The target, a bacterial DUF3791 domain-containing protein: MKYNVRDILEYIIALVNEFAKKFNLTDVQAYRYIRIHKGVTFIEENYGIIHTLDFDEAVNSVAMFCRRVGGAL

The starting binder, an antibody Fv: VH: EVQLVQSGAEVKKPGSSVKVSCKASGYTLSGNISSWVRQAPGQGLEWMGEILPVLGMLYYAQKFQGRVTITADESTSTAYMELSSLRSEDTAVYYCARIFITPSTISLYWGQGTLVTVSS VL: NFMLTQPHSVSESPGKTVTISCTRSSGSIGSHYVQWYQQRPGSAPTTVIYRNNDRQSGVPDRFSGSIDSSSNSASLTISGLKTEDEADYYCQSKDSSINISVFGGGTKLTVL

This is the structural model for those sequences.
Amino acid sequence: MKYNVRDILEYIIALVNEFAKKFNLTDVQAYRYIRIHKGVTFIEENYGIIHTLDFDEAVNSVAMFCRRVGGAL
Amino acid sequence: EVQLVQSGAEVKKPGSSVKVSCKASGYTLSGNISSWVRQAPGQGLEWMGEILPVLGMLYYAQKFQGRVTITADESTSTAYMELSSLRSEDTAVYYCARIFITPSTISLYWGQGTLVTVSS
Amino acid sequence: NFMLTQPHSVSESPGKTVTISCTRSSGSIGSHYVQWYQQRPGSAPTTVIYRNNDRQSGVPDRFSGSIDSSSNSASLTISGLKTEDEADYYCQSKDSSINISVFGGGTKLTVL
């Protein structure tokens, strides 16, 4: 069984909003940071596990990935 | 259904190390999250750390920081926990707990436990 | 760091309902999933509830989980108690901000 693309997109929007709150960014700033550091692809490829985490842990996983790819946050 | 099989009981001297394995069988490729928990005789459950190998995340309880190493081998569906500089208070049953996620299910399984005795 | 506080023991008669509480000392109980585990003497723990109220496969529907934000607690409710429900029960939750997981101290359920 595959995950629904609409569900993945809605999740990314929610996760970007929570990331923005944690790092005191606008949603646009958070999305750009995450996308530039390959975080959108990371979320899509790992949706199965990430969406089962609470948002604090999910945001932390994305932040850690983006830092490993060269991000400052 | 997934079955988690841990390595056998060990008797160790203080100052040595132990490495406990936790292999998933019954067909699922690998656990998405592998946690390690111990229980001293007559005591409750104590979290030691966990690994989420697909996400590249690894966490250790502060109490064990510097003494515990948790790893996973995805090719053999096996997780490992190594505890060094053993003391008598490390005598406990060590459990692995692993979460398996599919689009339709989330299941958390426990291994049978591995008794580690640290004799003085 | 935070703590999860459970009563040391609870008891109730067969056929009745018992509730085991799990109170979080700091941070919101509702911000992180709560799991519940059952451990019979001499045995490994087994999973009863994951993610607040999802029963693991094979767990009877008389077991249920809930969250109460006002008391900052989670609860495991067991209705229609049976003698085989006699066990230790542990709650568990996380704090992702400091990357730790915590177990409650455990509750011994006696079915009299």
């Amino acid at each position: 069984m595959k995950y629904n693309v609409r569900d993945i997109l809605e999740y990314i929007i929610a996760l970007v909003n929570e990331f923005a709150k944690k790092f005191n960014l606008t949603d646009v700033q958070a999305y750009r940071y995450i996308r530039i550091h390959k975080g959108v692809t990371f979320i899509e490829e790992n949706y199965g596990i990430i969406h089962t985490l609470d948002f604090d842990e999910a945001v932390n996983s994305v932040a850690m990935f983006c830092r490993r790819v060269g991000g400052a946050l | 259904e997934v079955q988690l099989v841990q390595s056998g009981a060990e008797v160790k001297k203080p100052g040595s190390s132990v490495k406990v394995s936790c292999k998933a069988s019954g067909y699922t490729l690998s656990g998405n999250i592998s946690s390690w928990v111990r229980q001293a005789p007559g005591q409750g459950l104590e979290w030691m750390g966990e690994i989420l190998p697909v996400l590249g995340m690894l966490y250790y309880a502060q109490k064990f920081q510097g003494r515990v190493t948790i790893t996973a081998d995805e090719s053999t569906s096996t997780a490992y926990m190594e505890l060094s500089s053993l003391r008598s208070e490390d005598t406990a049953v060590y459990y692995c707990a692993r979460i398996f996620i599919t689009p339709s299910t989330i299941s958390l399984y426990w291994g049978q436990g591995t008794l580690v005795t640290v004799s003085s | 760091n935070f703590m999860l506080t459970q009563p040391h023991s609870v008891s109730e008669s067969p056929g009745k309902t018992v509730t085991i509480s799990c109170t979080r000392s700091s941070g919101s109980i509702g911000s992180h999933y709560v799991q519940w585990y059952q451990q019979r003497p001499g045995s490994a723990p087994t999973t009863v509830i994951y993610r607040n109220n999802d029963r693991q496969s094979g767990v009877p529907d008389r077991f249920s989980g809930s969250i109460d934000s006002s008391s900052n607690s989670a609860s495991l409710t067991i209705s229609g108690l049976k003698t085989e429900d006699e066990a230790d029960y542990y709650c568990q939750s996380k704090d992702s901000s400091i990357n730790i997981s915590v177990f409650g101290g455990g509750t011994k359920l006696t079915v009299l």

The site is largely helical. It includes a hydrophobic patch around target F42, I49 and I50, a stretch leading through T52 and L53 to the acidic D54, D56 and E57, and the target's N-terminal M1, K2 and Y3. Antibody residues are marked HC (heavy chain) or LC (light chain) and numbered sequentially along each chain, while unmarked residues belong to the target. All structures and effects on binding described here come from computational prediction, not from measurements at the bench.

Q: Step 1 makes HC L55I, HC S107V and LC K94R in the starting design. What happens?

A: Together they are predicted to diminish binding greatly, so the starting design stays. In it, HC L55 in CDR-H2 lies against target F42, N46, I49 and I50, LC K94 in CDR-L3 forms a salt bridge with E57, and HC S107 has no lasting contact. The variant cannot be placed reliably on the target, and no one substitution can be blamed.

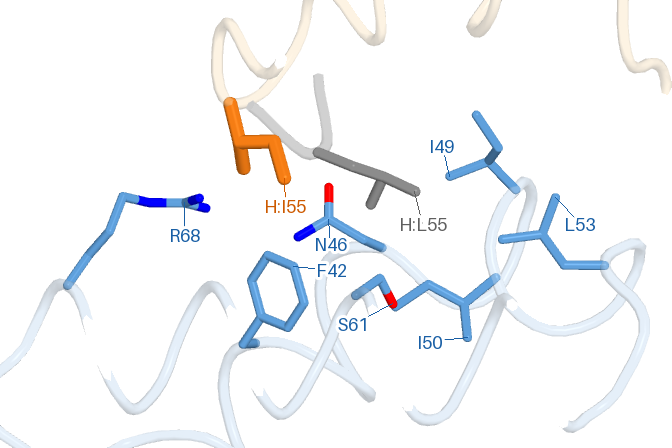
HC L55I is overlaid on the earlier pose near target F42, I49 and I50, with the old side chain gray, the new one orange and target residues blue. Each close-up shows one of several predicted models, with close polar atoms joined by dashes; the text goes by what most predictions agree on, which may be fewer bonds.

Q: What does LC Y33M, in CDR-L1, do in step 2?

A: It brings a predicted gain and becomes the best design so far. The tyrosine rests against target D54, whereas methionine makes no consistent contact. Elsewhere, LC R51 gains a hydrogen bond to the backbone of T52 and LC S96 gains one to E57, while LC H32 loses its packing with D56. The benefit may therefore come indirectly, through the neighbors.

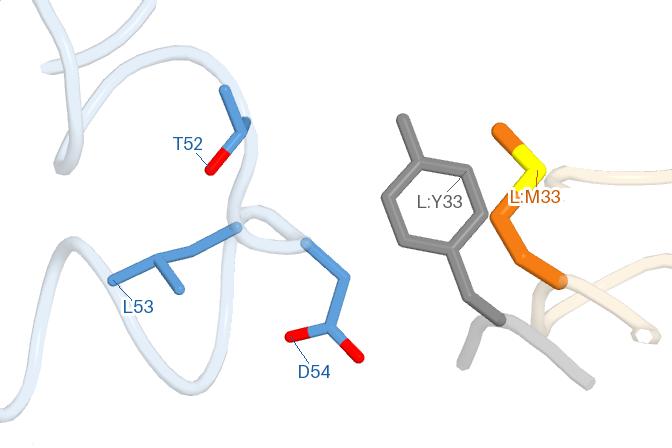
LC Y33M is shown beside target T52, L53 and D54.

Q: With LC M33 in place, how does HC I101S in CDR-H3 fare in step 3?

A: It is predicted to be very damaging and is dropped. Isoleucine covers target I49 and T52, while serine instead hydrogen-bonds to Y3 and the backbone of G48. LC M33 now reaches D54, but HC L55 loses N46 and LC S96 loses its bond to E57. In this setting, the new polar contacts apparently fail to repay what is given up.

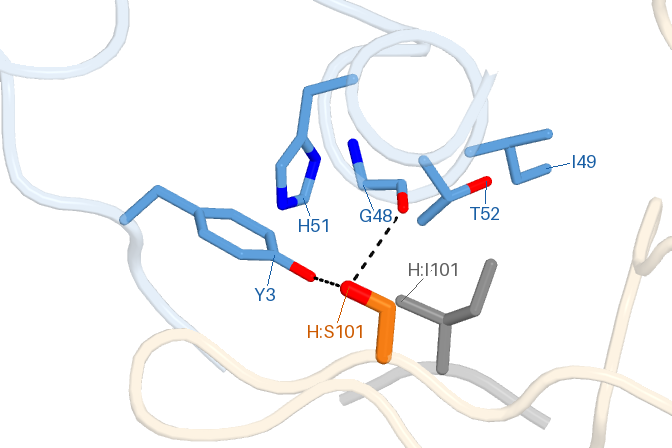
HC I101S is shown among target Y3, G48, I49 and T52.

Q: Step 4 tries LC N99S in CDR-L3. What is the effect?

A: The substitution is predicted to be tolerated, with about the same binding, and is not carried forward. Neither asparagine nor serine engages the target consistently, which probably explains why the exchange matters little, even though LC S96 loses its packing with D56.

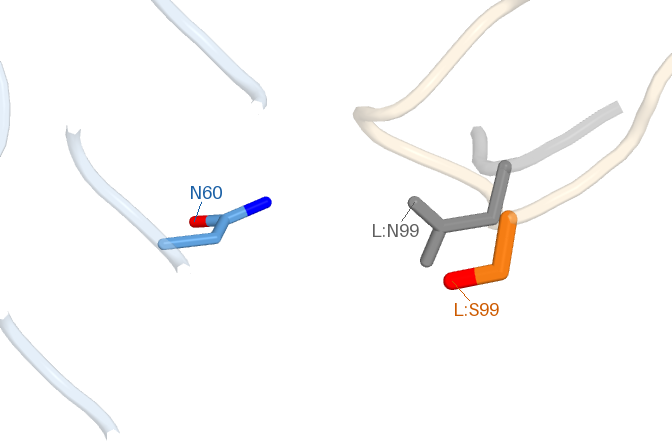
LC N99S appears with target N60.

Q: What follows from HC L55F in step 5?

A: A large predicted loss follows, and leucine stays. Leucine fits against target F42, N46, I49 and I50, but the phenylalanine variant has no dependable binding pose. Both side chains are hydrophobic, so the patch may be selective for size and shape, with too little room for a rigid ring.

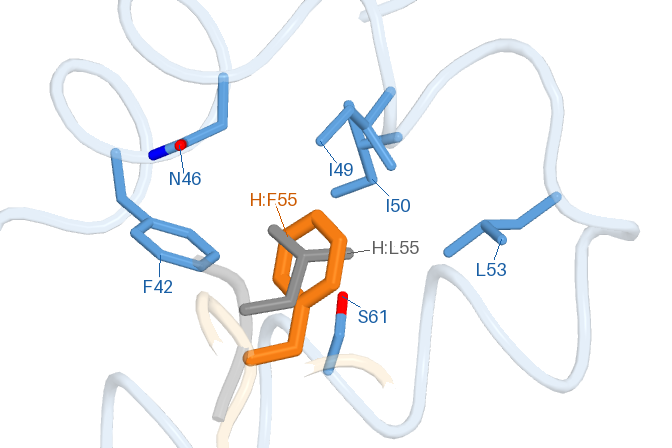
HC L55F is drawn with target F42, N46, I49 and I50.

Q: Step 6 removes a charge from CDR-H2 with HC E50I. How does that turn out?

A: It is predicted to diminish binding and is set aside. HC E50 sits near target E57, a pairing of like charges that looks unfavorable. Yet isoleucine finds no stable contact, the pose shifts, HC L52 leaves I49 and L53, and LC S96 loses its hydrogen bond to E57. The glutamate may help hold the surrounding loops in position despite its charge.

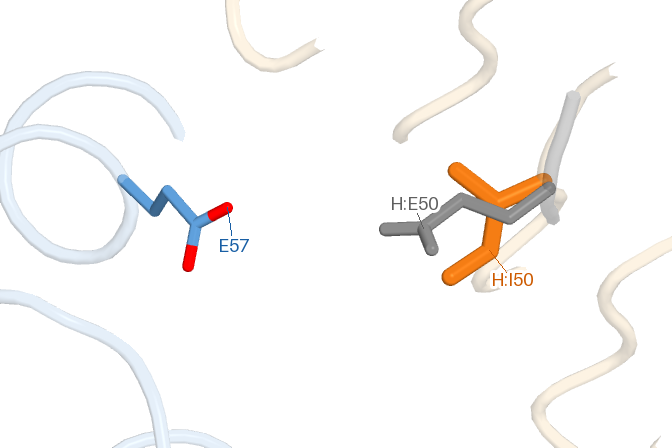
HC E50I is shown near target E57.

Q: How does the design respond to LC S96T in step 7?

A: Predicted binding falls sharply, so serine is retained. This CDR-L3 serine nestles against target D56 and E57 and hydrogen-bonds to E57. Threonine keeps the hydroxyl, but the variant cannot be positioned with confidence. Its extra methyl group may crowd a tight spot.

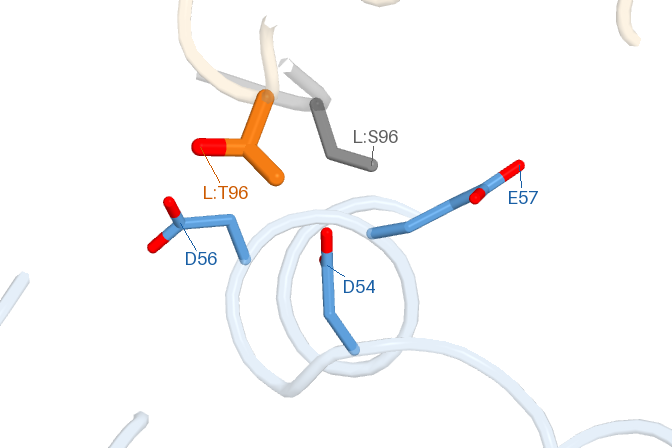
LC S96T is overlaid on the earlier pose beside target D54, D56 and E57.

Q: Step 8 exchanges isomers in CDR-H2 with HC L52I. What is the result?

A: It is predicted to boost binding and joins LC M33 in the best design so far. Leucine contacts target I49 and L53, and isoleucine keeps only I49, but the backbone of LC S96 gains a hydrogen bond to N60. Moving the side chain's branch point may let the antibody settle better across the site.

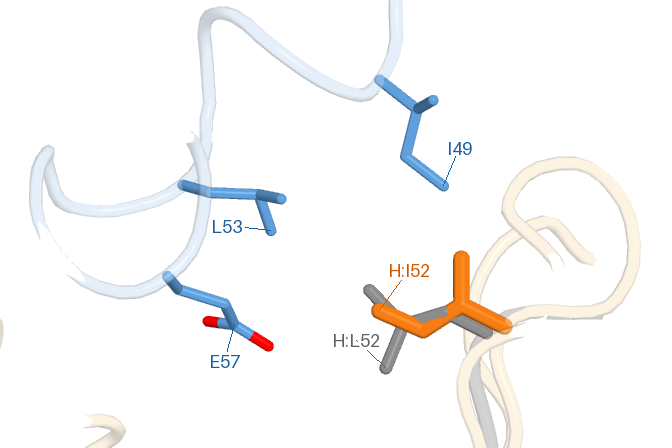
HC L52I is shown with target I49, L53 and E57.

Q: What comes of combining HC T102Y, LC S96N and LC S97R in step 9?

A: The combination is predicted to be highly damaging and is discarded. Beforehand, HC T102 grazes target Y3, LC S96 engages D56, E57 and N60, and the backbone of LC S97 bonds to D56. Afterward there is no trustworthy pose. Step 7 makes LC S96N a plausible culprit, but all three side chains grow and their effects cannot be separated.

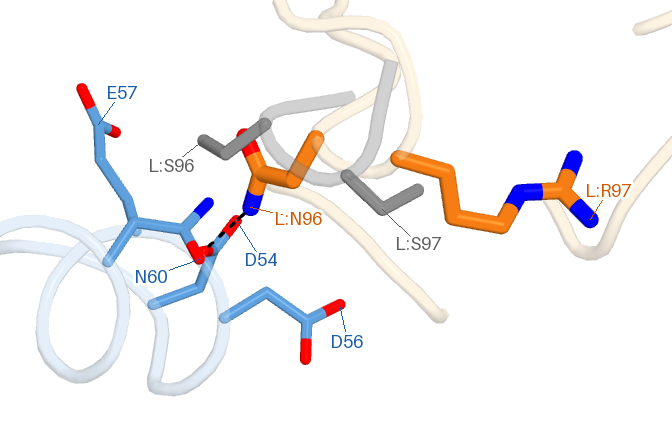
LC S96N and LC S97R appear beside target D54, D56, E57 and N60.

Q: Step 10 restores the starting tyrosine with LC M33Y. What does that do?

A: The predicted effect is roughly neutral, and methionine stays. Methionine has no regular contact, tyrosine only brushes target T52, L53 and D54, and LC S96 loses its packing with D56. The preference seen in step 2 is absent with HC I52 present, suggesting that it depends on the rest of the interface.

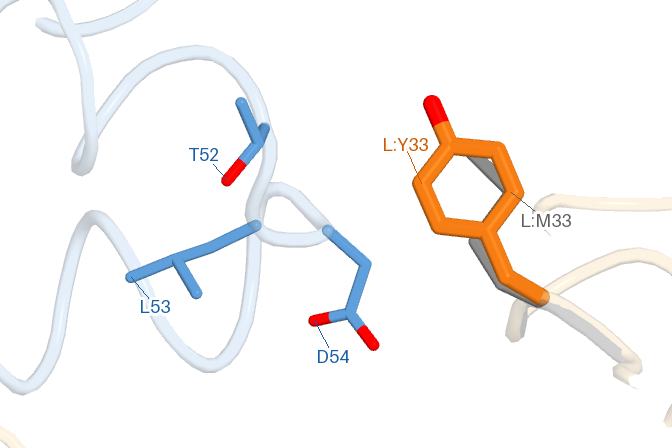
LC M33Y is drawn with target T52, L53 and D54.

Q: How does HC I99L, in CDR-H3, perform in step 11?

A: It gives a predicted loss and is not kept. Isoleucine makes no sustained contact, and leucine only just reaches target T52. These contacts do not explain the result.

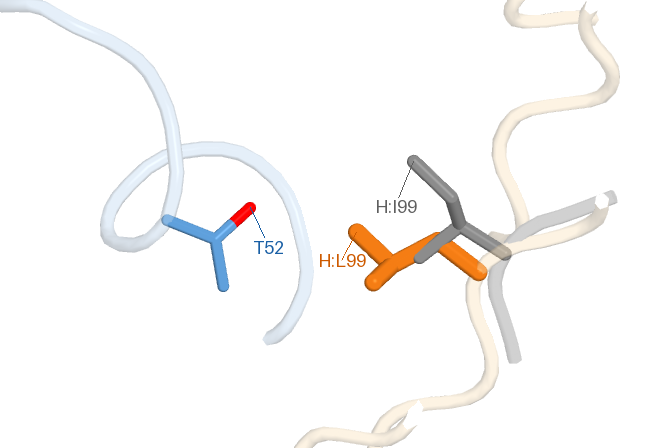
HC I99L is shown next to target T52.

Q: Step 12 makes HC I101S with HC I52 now present. What is the outcome?

A: It is predicted to be damaging, though less so than in step 3, and is left out. Serine again trades packing, here with target G48, I49 and T52, for hydrogen bonds to Y3 and the G48 backbone. HC I52 also loses its packing with I49, as does LC R51 with T52. Thinner coverage of those two target residues is a likely cost.

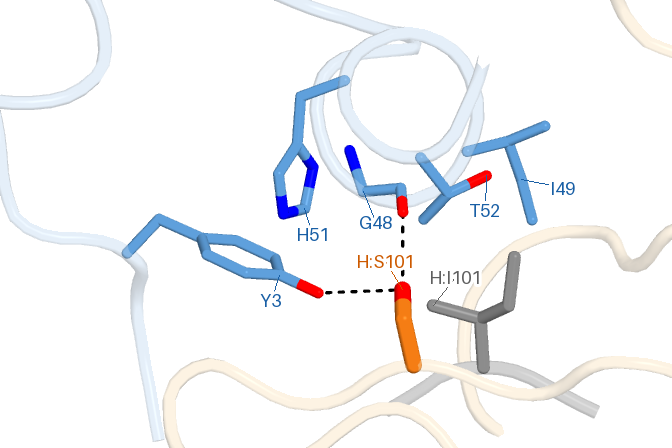
HC I101S appears with target Y3, G48, I49 and T52.

Q: What happens with HC P103G, also in CDR-H3, in step 13?

A: There is a large predicted loss, so proline remains. Its ring lies against target M1, K2 and Y3, whereas glycine offers only a backbone hydrogen bond to Y3. HC M57 also loses contact with E57. Glycine removes a packing surface and probably makes the loop more flexible and costlier to fix in place.

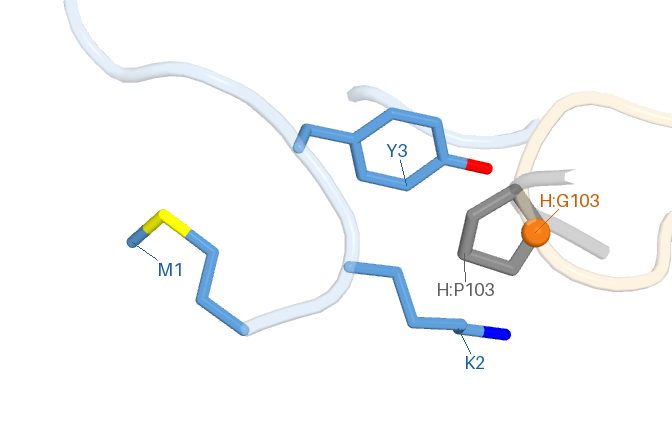
HC P103G is shown beside target M1, K2 and Y3.

Q: Step 14 introduces LC S96Y. How does it compare?

A: It is predicted to diminish binding severely and is rejected. Tyrosine still touches target E57 but lacks serine's contact with D56 and its hydrogen bonds to E57 and N60. The salt bridge from LC K94 to E57 disappears too, along with the contact between HC M57 and E57. As with threonine, added bulk seems to disturb a close polar fit.

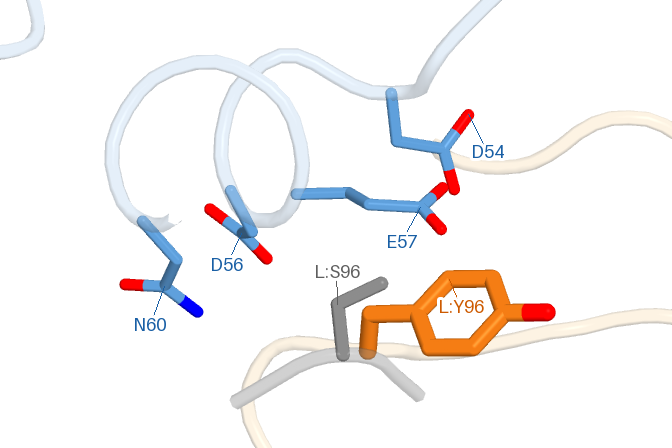
LC S96Y is drawn among target D54, D56, E57 and N60.

Q: What do HC I99L, HC I101S and LC M33Y do together in step 15?

A: The trio is predicted to be advantageous and becomes the best design so far, although singly, in the same background, the HC substitutions are predicted losses and the LC one is neutral. HC S101 gives up isoleucine's packing with target G48, I49 and T52 and hydrogen-bonds to Y3 and the G48 backbone. At two previously unengaged positions, HC L99 now sits against T52 and LC Y33 against L53 and D54. LC H32 gains packing with D56, LC D95 no longer lies near that like charge, and LC R51 lets go of T52.

One reading is that leucine takes over the covering of T52 once the smaller serine makes room, but the gain can be credited only to the combination.

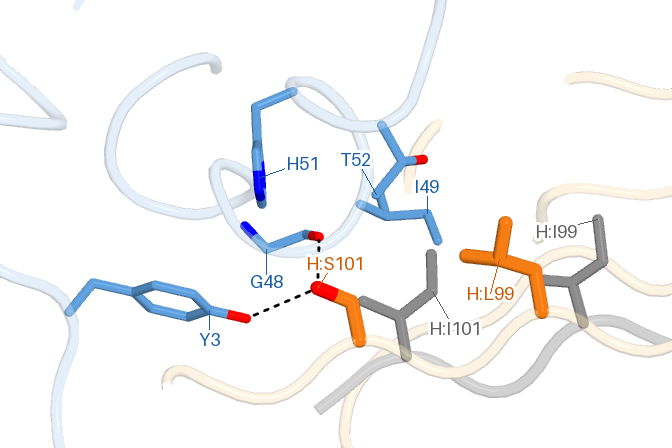
HC I101S and HC I99L are shown with target Y3, G48, I49 and T52.

Q: Step 16 adds HC N32M, HC I52Y and HC T102L. What effect do they have?

A: They produce a large predicted loss, and none is adopted. The residues they replace make only glancing contacts: HC N32 in CDR-H1 with target I49, HC I52 with I49, L53 and E57, and HC T102 with Y3. No reliable pose emerges for the variant. Tyrosine may be too bulky at HC position 52, but that substitution is not tested alone.

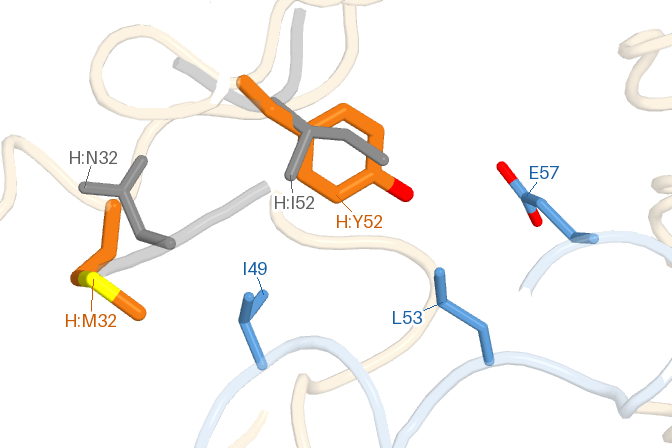
HC I52Y and HC N32M are overlaid on the earlier pose near target I49, L53 and E57.

The best design overall comes from step 15: VH: EVQLVQSGAEVKKPGSSVKVSCKASGYTLSGNISSWVRQAPGQGLEWMGEIIPVLGMLYYAQKFQGRVTITADESTSTAYMELSSLRSEDTAVYYCARLFSTPSTISLYWGQGTLVTVSS VL: NFMLTQPHSVSESPGKTVTISCTRSSGSIGSHYVQWYQQRPGSAPTTVIYRNNDRQSGVPDRFSGSIDSSSNSASLTISGLKTEDEADYYCQSKDSSINISVFGGGTKLTVL

It differs from the start by HC L52I, HC I99L and HC I101S, with LC position 33 back at tyrosine. Its predicted gain over the start is large, though the modelled interface is only moderately confident.

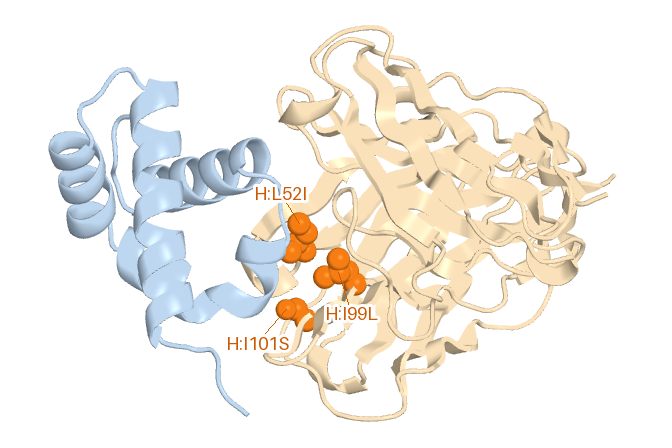
The whole final complex shows the target in pale blue and the binder in pale orange, with side chains that differ from the start as orange spheres.

Q: What does this target want from a binder?

A: The predictions favor aliphatic side chains over the hydrophobic patch and its edge: HC L55 against target F42, N46, I49 and I50, HC I33 and HC V54 against I49, and HC L99 and HC I106 against T52. At the target's N-terminus they favor the rigid ring of HC P103. A hydrogen-bonding serine at HC position 101 is favored only in the variant that also has HC L99 and LC Y33. Along the acidic stretch, the favored arrangement has LC H32 and LC Y33 at D54, the positive LC K94 paired with E57, and the small LC S96 against D56 and E57, its backbone bonded to N60.

The predictions argue against enlarging LC S96, placing phenylalanine at HC position 55 or glycine at HC position 103, making HC I101S or HC I99L alone, and exchanging HC E50 for isoleucine simply because it lies near another acid.